# Reading a Helical Surface: An Antibody Against an Hpt Domain

The target surface is built from helices. Its center is greasy, lined with leucines and a phenylalanine, and its rim carries acidic and basic side chains. The target is an Hpt domain-containing protein from *Paracoccus sulfuroxidans*, and the binder is an antibody Fv, a heavy-chain and a light-chain variable domain. Every structure and ranking here is a structure prediction model's output, and none has been checked by experiment.

Target sequence: MIDWARIVELRDEVGEEEFSPLLELFLDEIESVIMRLPHNDADRMWRDLHFLKGCARNLGFRSLGCLCEAGERQCARNPLAGLRIADVLSCYAESKLLLMRDLSRHDLSQPQARPA

Starting antibody, the first reference: VH: EVQLQESGPSLVKPSQTLSLTCSVTGDSITRSQWSWIRKFPGNKLEYMGYIDSSGGTGYHPSLKSRISITRDTSKNQHYLQLSSVTTEDTATYYCANLEKNYWGEGTLVTVSA VL: DIVLTQSPATLSVTPGDSVSLSCRASQSVYLFLHWYQQKSHESPRLLIKYIKFRSSGIPSRFSGSGSGTDFTLSINSVETEDFGMYFCQQSNDDLPTFGGGTKLEIK

Predicted starting complex, target first:
Amino acid sequence: MIDWARIVELRDEVGEEEFSPLLELFLDEIESVIMRLPHNDADRMWRDLHFLKGCARNLGFRSLGCLCEAGERQCARNPLAGLRIADVLSCYAESKLLLMRDLSRHDLSQPQARPA
Amino acid sequence: EVQLQESGPSLVKPSQTLSLTCSVTGDSITRSQWSWIRKFPGNKLEYMGYIDSSGGTGYHPSLKSRISITRDTSKNQHYLQLSSVTTEDTATYYCANLEKNYWGEGTLVTVSA
Amino acid sequence: DIVLTQSPATLSVTPGDSVSLSCRASQSVYLFLHWYQQKSHESPRLLIKYIKFRSSGIPSRFSGSGSGTDFTLSINSVETEDFGMYFCQQSNDDLPTFGGGTKLEIK
Repeated sequence: MIDWARIVELRDEVGEEEFSPLLELFLDEIESVIMRLPHNDADRMWRDLHFLKGCARNLGFRSLGCLCEAGERQCARNPLAGLRIADVLSCYAESKLLLMRDLSRHDLSQPQARPA
Repeated sequence: EVQLQESGPSLVKPSQTLSLTCSVTGDSITRSQWSWIRKFPGNKLEYMGYIDSSGGTGYHPSLKSRISITRDTSKNQHYLQLSSVTTEDTATYYCANLEKNYWGEGTLVTVSA
Repeated sequence: DIVLTQSPATLSVTPGDSVSLSCRASQSVYLFLHWYQQKSHESPRLLIKYIKFRSSGIPSRFSGSGSGTDFTLSINSVETEDFGMYFCQQSNDDLPTFGGGTKLEIK
């Protein structure tokens, strides 16, 4: 579901101070796009799934990334075949829940950790 | 520690094929996307192309007929070949991993008669 | 492919000045816009990732802003070590692209 090694890489690249705000930005952007699914327009649907795939891969939301990639291909081949939008919503919700629950287990929970 | 090192000839004649090697230590080339980027004498950067974790490639449209990026996973190396070079291909060539922010030191290749 | 147009091509400033560098994308790149610095004879150095998040070790005088197609790199109180080339780069498309660059030089 979640690639924790990728999340650690992201934190290390921007540092602890910037990590939590960056994570919040990704989650806010995903949620903004998810709130406007489904679309009646295959081209808009493709663009949104492509964006969601990009965000998911950057965050290490492995299952969501795979699902969005499959949906992206379906929009290109047969716009009427339809990805189940409910599956995208459920996958994101579960991924976010696991992320928030397990951040502390991976020592990622605080952008400004108190000095030891 | 991850290190990328470009190697190959520093001088290539027009119409020949430019061949460069990127040697990667400290990470596996099969786990992410690896890129070639060049900097022209006028300080312009050009993204040339990539090879991804599955061995799939993508190339800049202007180079598509002349470029090939390959790899040898047993040596943890990836390669750039650019055919039919002209003096306009004179540049500093970098291998990189943009996602992980890894860059080689770059190698200057001069195309001259 | 996505074209990134940087302006101005050259900025001539005195150390201590504050400057802004522009990057305009031919289509939306969402948050997938990044900034690099390159000094003579050095490899590119990542400054800012995802519009506004400084890479580890980058001084706070560097900041990024923007959205969609219009992006800005700001340098508050330019230092002598800041002179060099600045590039924006997008990763929204499967094929990344760089902007044409802005040269920051001493006046």

Residues are numbered sequentially along each chain.

In the starting model, the light chain covers most of the site. Y50 in CDR-L2 sits over the target's L10, L22, F26 and N58, while F53 reaches E18, P21, L22 and L25. In CDR-L1, Y30, L31 and F32 gather around the target's F51. Charge frames this core: light-chain K49 pairs with the target's E13, and in CDR-H3 heavy-chain E99 pairs with R6 and K100 with E9.

## 1. Light-chain Y50P

The trial makes one mutation, Y50P in CDR-L2. It is predicted to diminish binding severely, and the reference stays as it was. In the reference, Y50 lies against the target's L10, L22, F26 and N58, and also hydrogen-bonds to N58. With proline, the model finds no trustworthy placement for the antibody, so there are no new contacts to read. The likely reason is that proline has neither the aromatic ring nor the hydroxyl that tyrosine brings to this spot. Because nothing else changes, the loss belongs to this mutation.

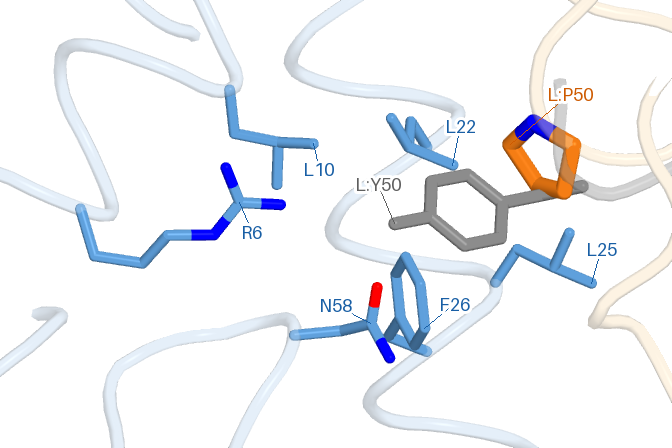
Light-chain Y50P with the target's R6, L10, L22, L25, F26 and N58; the old side chain is gray, the new one orange and the target's residues blue. In every panel, a dashed line is a polar contact in that particular model; a bond that most other predictions lack is treated as absent in the text.

## 2. Heavy-chain E99D/K100N and light-chain F32I

Two mutations fall in CDR-H3 and one in CDR-L1. Together they rank far lower than the reference, which is kept. Before the change, heavy-chain E99 and K100 form salt bridges with the target's R6 and E9, and light-chain F32 rests on F51, G54 and C55. The variant has no reliable modelled pose. K100N removes a positive charge that faces an acidic residue, which may contribute, but the three mutations cannot be separated.

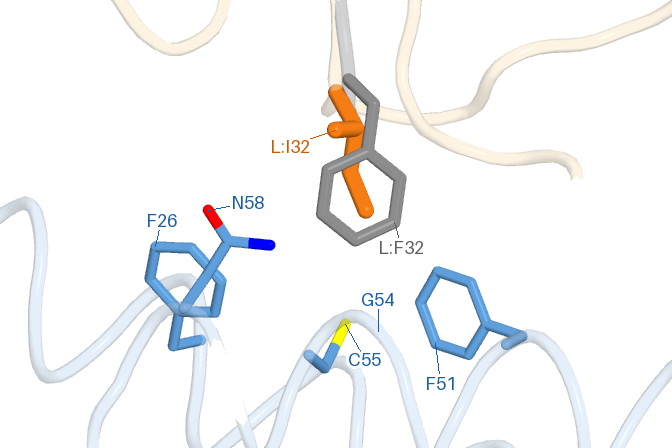
Light-chain F32I with the target's F26, F51, G54, C55 and N58.

## 3. Heavy-chain S54D and light-chain F32V/S55A

This trial combines S54D in CDR-H2 with F32V in CDR-L1 and S55A in CDR-L2. The set is predicted to be very harmful, so the reference does not change. Heavy-chain S54 has no steady contact with the target to begin with. Light-chain F32 covers F51, G54 and C55, and the side chain of S55 hydrogen-bonds to the backbone of E13. Alanine cannot make that hydrogen bond, and valine is smaller than phenylalanine; either loss could matter. The model again fails to settle on a pose, and the blame cannot be divided.

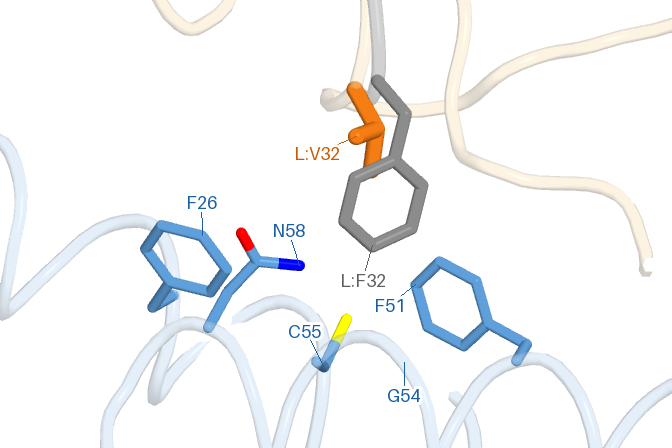
Light-chain F32V with the target's F26, F51, G54, C55 and N58.

## 4. Heavy-chain E99R and light-chain L31I/F32L

E99R reverses a charge in CDR-H3, while L31I and F32L reshape CDR-L1. The combination is predicted to strengthen binding, and all three mutations carry forward into a new reference.

Heavy-chain R99 still lies against the target's R6, but a salt bridge has become a meeting of like charges. Light-chain I31 keeps L25 and F26 and exchanges F51 for E29. L32 touches F26 and F51, giving up G54 and C55. Nearby, Y30 gains V33 and a hydrogen bond to D48. There are losses too: Y50 leaves N58, R54 loses its salt bridge with E18, and S55 its hydrogen bond to the backbone of E13. The contacts do not plainly explain the gain, and no single mutation can claim it.

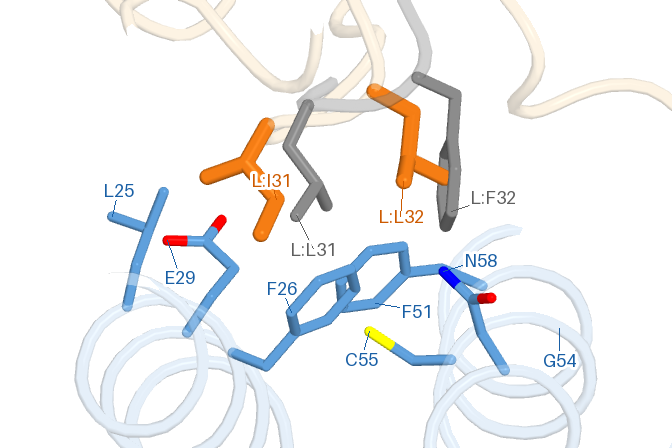
Light-chain L31I and F32L with the target's L25, F26, E29, F51, G54, C55 and N58.

## 5. Heavy-chain R99Y and light-chain Y30N/D93G

The mutations fall in CDR-H3, CDR-L1 and CDR-L3. As a set they are predicted to weaken binding greatly, and the reference holds. There, heavy-chain R99 lies along the target's R6 despite their like charges. Light-chain Y30 touches V33 and F51 and hydrogen-bonds to D48, while D93 only grazes H50. No dependable pose emerges for the variant. Asparagine lacks tyrosine's ring, so poorer cover of V33 and F51 is one possible factor among three changes.

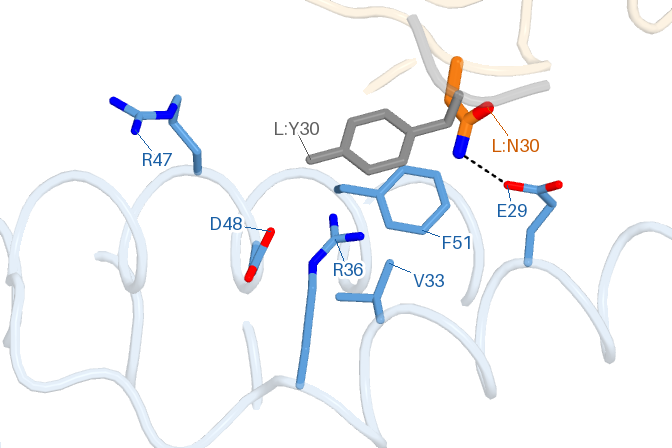
Light-chain Y30N with the target's E29, V33, R36, R47, D48 and F51.

## 6. Light-chain Y30W/Y50N/F53L

Three aromatic positions change, one in CDR-L1 and two in CDR-L2. The variant ranks far below the reference and is not adopted. In the reference, Y30 sits by V33, F51 and D48, Y50 lies over L22 and F26, and F53 fills the area around E18, P21, L22 and L25. The new contacts are unknown, because the model does not place the variant with confidence. Y50N swaps an aromatic ring for a small polar group above greasy target residues, a plausible source of trouble, though the other two mutations share the result.

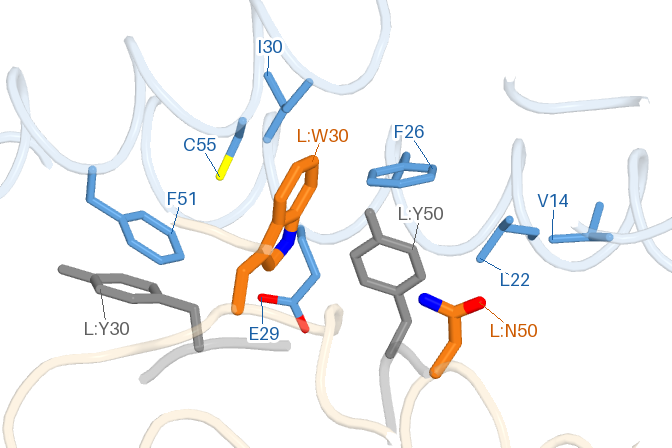
Light-chain Y30W and Y50N with the target's V14, L22, F26, E29, I30, F51 and C55.

## 7. Light-chain L32F/N92L/D94L

This trial restores phenylalanine at position 32 in CDR-L1 and places leucine at 92 and 94 in CDR-L3. The result is predicted to be strongly harmful, and the reference remains.

This time the pose can be read. F32 touches C55 and N58, where L32 had touched F26 and F51. L92 rests on F51, replacing a hydrogen bond from N92's backbone to H50. D94, which had brushed H50 and K53, becomes a leucine that just reaches R57. D93 gains a hydrogen bond to H50, but Y30 loses its own to D48. D94L removes a negative charge from a neighborhood with basic residues, which may hurt; the contacts alone do not account for so large a drop.

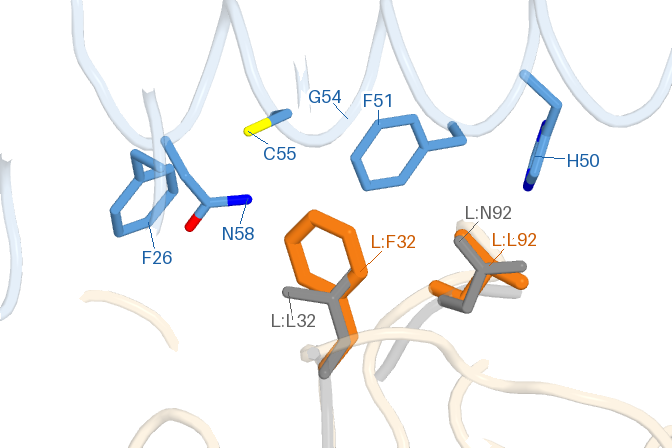
Light-chain L32F and N92L with the target's F26, H50, F51, G54, C55 and N58.

## 8. Light-chain I31V/Y50H/D94S

One mutation is made in each light-chain CDR. Binding is predicted to suffer heavily, and the reference is retained. In it, I31 nestles against L25, F26 and E29, Y50 covers L22 and F26, and D94 lightly touches H50 and K53. The variant yields no pose worth interpreting. Histidine is smaller and more polar than tyrosine, so it probably suits the greasy patch under position 50 less well. The trial does not isolate that effect from the other two changes.

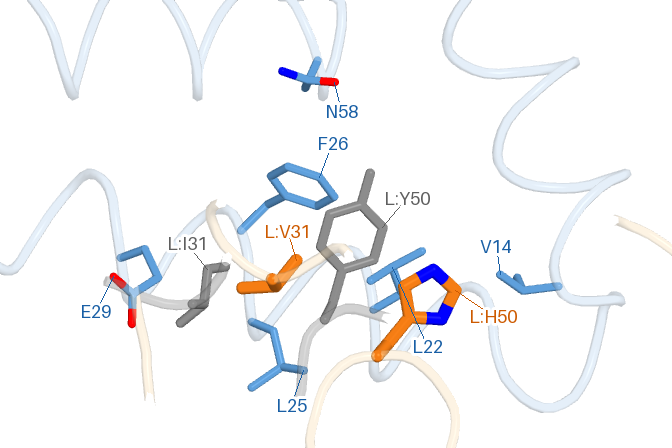
Light-chain Y50H and I31V with the target's V14, L22, L25, F26, E29 and N58.

## 9. Light-chain Y30R/I31V/Y50Q

Two neighbors in CDR-L1 change along with Y50 in CDR-L2. The trio ranks much lower, leaving the reference in place. Y30's contacts with V33, F51 and D48, I31's with L25, F26 and E29, and Y50's with L22 and F26 are all put at risk, and the model offers no firm pose to show what replaces them. Glutamine at 50 is polar and has no ring, a reasonable suspect given the greasy residues opposite. Y30R and I31V may also contribute.

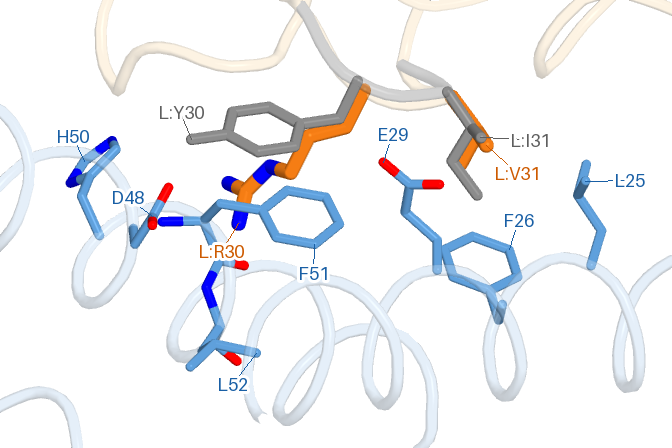
Light-chain Y30R and I31V, laid onto the earlier design's pose, with the target's L25, F26, E29, D48, H50, F51 and L52.

## 10. Light-chain Y30F/L32V/N92W

Two CDR-L1 mutations join a tryptophan in CDR-L3. The set is predicted to be harmless: it ranks level with the reference, which is kept.

The antibody shifts on the target. F30 loses the hydrogen bond to D48 but now touches F26, E29, F51 and C55. V32 contacts F26 and N58, and W92 spreads over F51, G54 and C55, with its backbone hydrogen-bonded to N58. Heavy-chain R99 also reaches E9, and light-chain Y50 hydrogen-bonds to E13. Against this, I31 leaves E29, and F53 leaves P21 and L25. Gains and losses appear to offset each other, although the contacts cannot prove it.

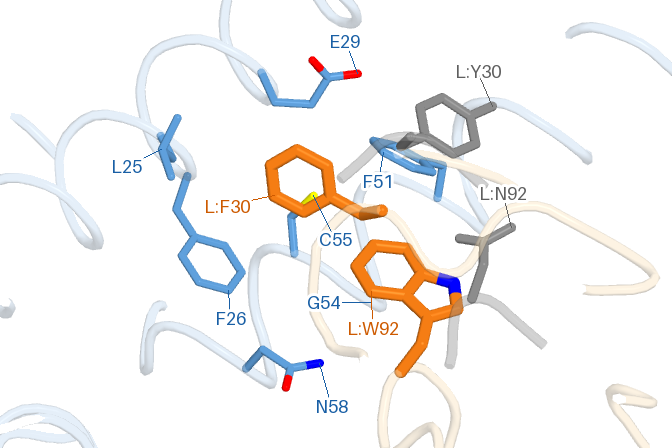
Light-chain Y30F and N92W with the target's L25, F26, E29, F51, G54, C55 and N58.

## 11. Heavy-chain K100R and light-chain Y30G/K52T

The mutations fall in CDR-H3, CDR-L1 and CDR-L2. Together they are predicted to boost binding, and all three pass into the new reference.

Heavy-chain K100 had only brushed E9; R100 lies against it and forms a salt bridge, an apt pairing of opposite charges. Light-chain G30 has no side chain to replace tyrosine's contacts with V33 and D48, and stays just within reach of E29 and F51. Position 52 has no steady contact before or after. Elsewhere, heavy-chain R99 gains E9, light-chain Y50 gains a hydrogen bond to E13, and L32 trades F51 for N58. The backbone hydrogen bond from N92 to H50 disappears. The new salt bridge is an attractive explanation, but the trial does not isolate it.

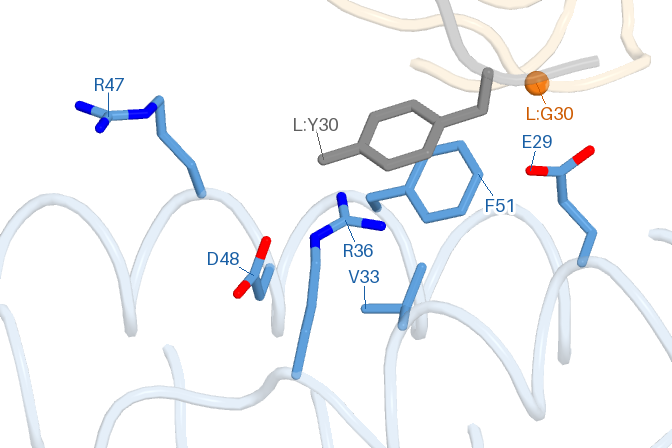
Light-chain Y30G with the target's E29, V33, R36, R47, D48 and F51.

## 12. Light-chain N92L

A single mutation is made in CDR-L3. N92L ranks higher and becomes part of the new reference. N92 had touched F51, with its side chain hydrogen-bonded to the backbone there. L92 gives up that bond and rests on both F51 and G54. L32 picks up C55, while D94 loses a salt bridge with K53. Leucine is greasier than asparagine, which probably suits the ring of F51. With no other mutation present, the predicted gain can be credited to this one, in this setting.

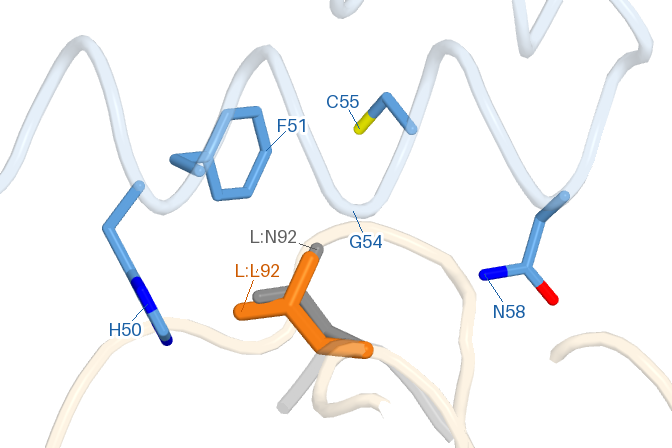
Light-chain N92L with the target's H50, F51, G54, C55 and N58.

## 13. Light-chain I31R/Y50Q/L92S

Each light-chain CDR receives a more polar residue. The variant is predicted to bind far more weakly, and the reference stands. Its I31 touches L25, F26 and E29, and its L92 covers F51 and G54. Y50 is now especially well connected, reaching L10, E13, V14, L22 and F26 and hydrogen-bonding to R6 and E13. The variant's pose is too uncertain to compare. Replacing greasy contacts with polar side chains is the probable problem, though it cannot be pinned to one position.

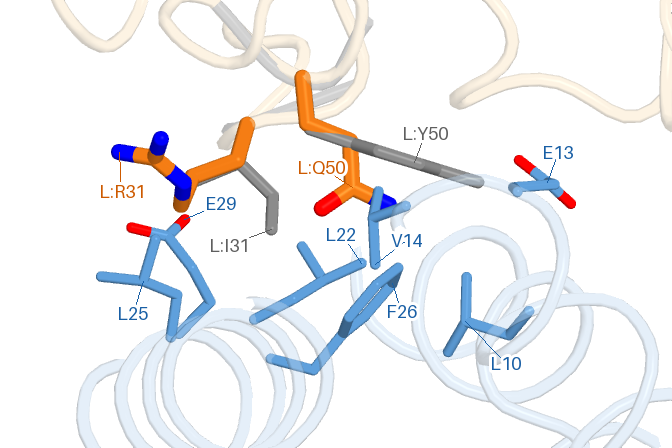
Light-chain Y50Q and I31R, laid onto the earlier design's pose, with the target's L10, E13, V14, L22, L25, F26 and E29.

## 14. Light-chain G30D/K49R/Y50K

The mutations affect CDR-L1, the framework residue beside CDR-L2, and CDR-L2 itself. They are predicted to be severely harmful as a group, and none is carried forward. G30 makes only slight contact with E29 and F51, whereas K49 forms a salt bridge with E13 and Y50 anchors the center. The model cannot place the variant reliably. K49R preserves the positive charge, so the more likely weak point is Y50K, which puts a charge where an aromatic ring had met greasy residues. G30D also adds a negative charge near E29, and the trial cannot separate the two.

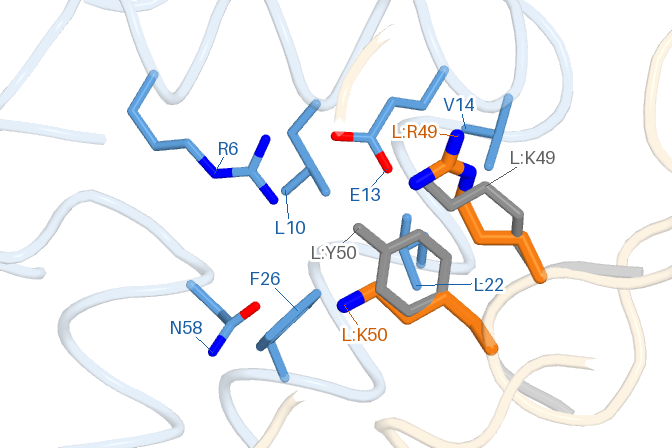
Light-chain Y50K and K49R, laid onto the earlier design's pose, with the target's R6, L10, E13, V14, L22, F26 and N58.

## 15. Heavy-chain S32R and light-chain G30L/L32F

One mutation lies in CDR-H1 and two in CDR-L1. The combination ranks far lower, and the reference is unchanged. Locally, little looks wrong: heavy-chain R32 replaces a hydrogen bond to E9 with a salt bridge, light-chain L30 contacts E29 and F51 more fully, and F32 keeps L32's contacts with F26, C55 and N58. Yet I31 loses E29 and F53 loses L25. The added bulk in CDR-L1 may disturb these neighbors, but the contacts do not explain the size of the fall.

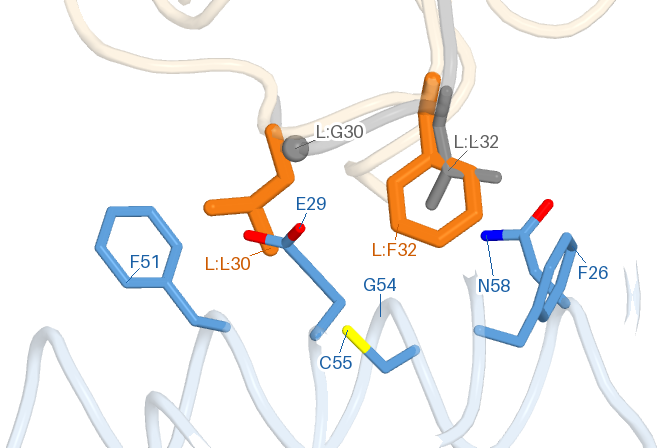
Light-chain L32F and G30L with the target's F26, E29, F51, G54, C55 and N58.

## 16. Heavy-chain G55A and light-chain L32A/D94P

This trial touches CDR-H2, CDR-L1 and CDR-L3. It is predicted to weaken binding, and the reference stays. Heavy-chain position 55 has no steady contact with either residue. Light-chain A32 merely skims N58, where L32 had also held F26 and C55. P94 stays near R57 but cannot keep D94's salt bridge with it. Lost greasy surface at 32 and lost charge at 94 both fit the decline, in shares the trial leaves open.

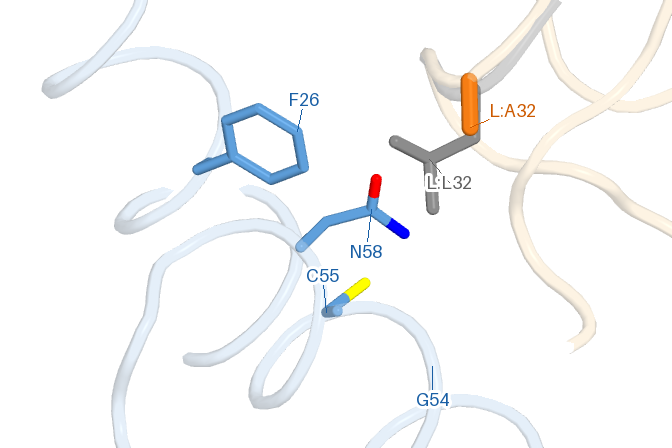
Light-chain L32A with the target's F26, G54, C55 and N58.

## 17. Heavy-chain Y102R and light-chain V29K/K49H

The changes lie in CDR-H3, CDR-L1 and the light-chain framework. The set is predicted to diminish binding sharply, so the reference persists. Heavy-chain position 102 makes no steady contact before or after, and light-chain position 29 stays at the edge of F51. H49 still touches E13 and adds V14, but the salt bridge with E13 is gone. Y50 also loses its contact with E13, while D94 gains a salt bridge with K53. Histidine is mostly uncharged at neutral pH, so a weaker pairing with E13 is a sensible partial explanation; it hardly covers the full drop.

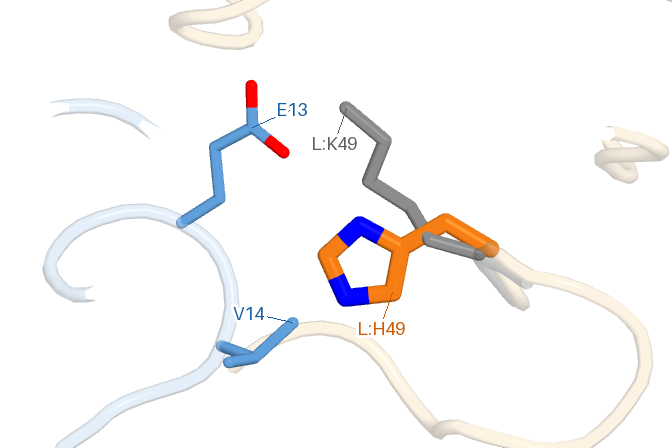
Light-chain K49H with the target's E13 and V14.

## 18. Light-chain V29L/K49S/Y50W

CDR-L1, the framework and CDR-L2 each take one mutation. The variant ranks lower than the reference and is not kept. L29 remains peripheral, near F51. S49 replaces a salt bridge and close contact with a hydrogen bond to E13. W50 retains L10, L22 and F26, gains N58 and still hydrogen-bonds to E13, but loses the hydrogen bond to R6 and its contact with V14. S91 gains a hydrogen bond to N58, D94 comes near the like-charged E69, and heavy-chain R99 leaves E9. Serine's lack of charge may cost more than its hydrogen bond returns, although Y50W could be equally responsible.

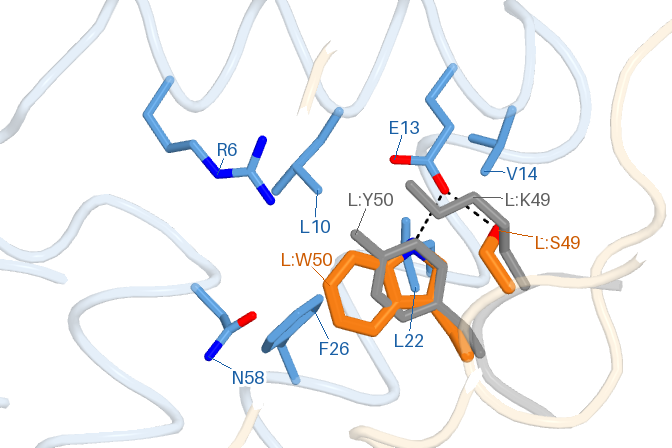
Light-chain Y50W and K49S with the target's R6, L10, E13, V14, L22, F26 and N58.

## The overall best design

The best design is the reference set in trial 12. It carries heavy-chain E99R/K100R and light-chain Y30G/L31I/F32L/K52T/N92L, and it ranks far higher than the starting antibody. Its interface is modelled with confidence, but whether it binds in reality is unknown.

Overall best antibody: VH: EVQLQESGPSLVKPSQTLSLTCSVTGDSITRSQWSWIRKFPGNKLEYMGYIDSSGGTGYHPSLKSRISITRDTSKNQHYLQLSSVTTEDTATYYCANLRRNYWGEGTLVTVSA VL: DIVLTQSPATLSVTPGDSVSLSCRASQSVGILLHWYQQKSHESPRLLIKYITFRSSGIPSRFSGSGSGTDFTLSINSVETEDFGMYFCQQSLDDLPTFGGGTKLEIK

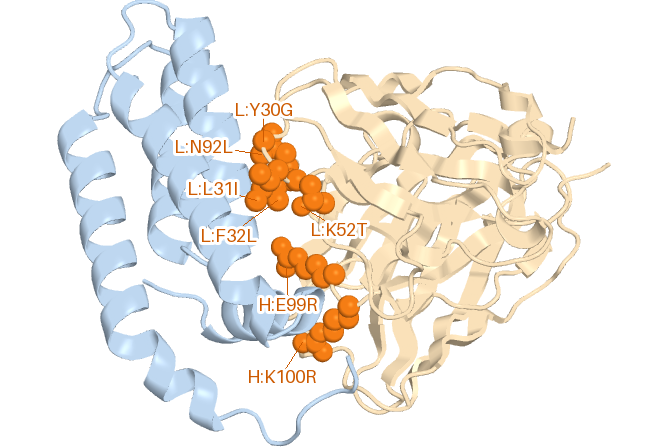
The whole complex, with the target in pale blue, the binder in pale orange and the side chains that differ from the start as orange spheres.

## What this target wants from a binder

The predictions favor a greasy light-chain center held in place by charges at its rim. Light-chain position 50 is the clearest anchor. It wants tyrosine, whose ring meets L10, L22 and F26 while its polar end can hydrogen-bond nearby. Proline alone is predicted to be very damaging; asparagine, histidine, glutamine and lysine appear only in sets that fall far, and tryptophan in one that falls less.

Around that anchor, the predictions favor isoleucine at light-chain 31 and leucine at 32, facing F26 and its neighbors. Alanine looks too small at 32, and returning to phenylalanine accompanies large losses, though always with other mutations. At 92, leucine against F51 and G54 has the support of a single-mutation trial. Position 30 tolerates glycine in the best design, so a large side chain there does not seem essential.

At the rim, the favored partners are light-chain K49 for E13, heavy-chain R100 for E9 and light-chain D94 for R57. Changes at 49 and 94 occur only in sets that rank lower, so keeping these charges is the cautious choice. Heavy-chain R99 belongs to the best design despite sitting near R6, and its own contribution remains unresolved. Above all, the predictions advise against putting polar or charged side chains into the greasy center, and against trading away the charges that surround it.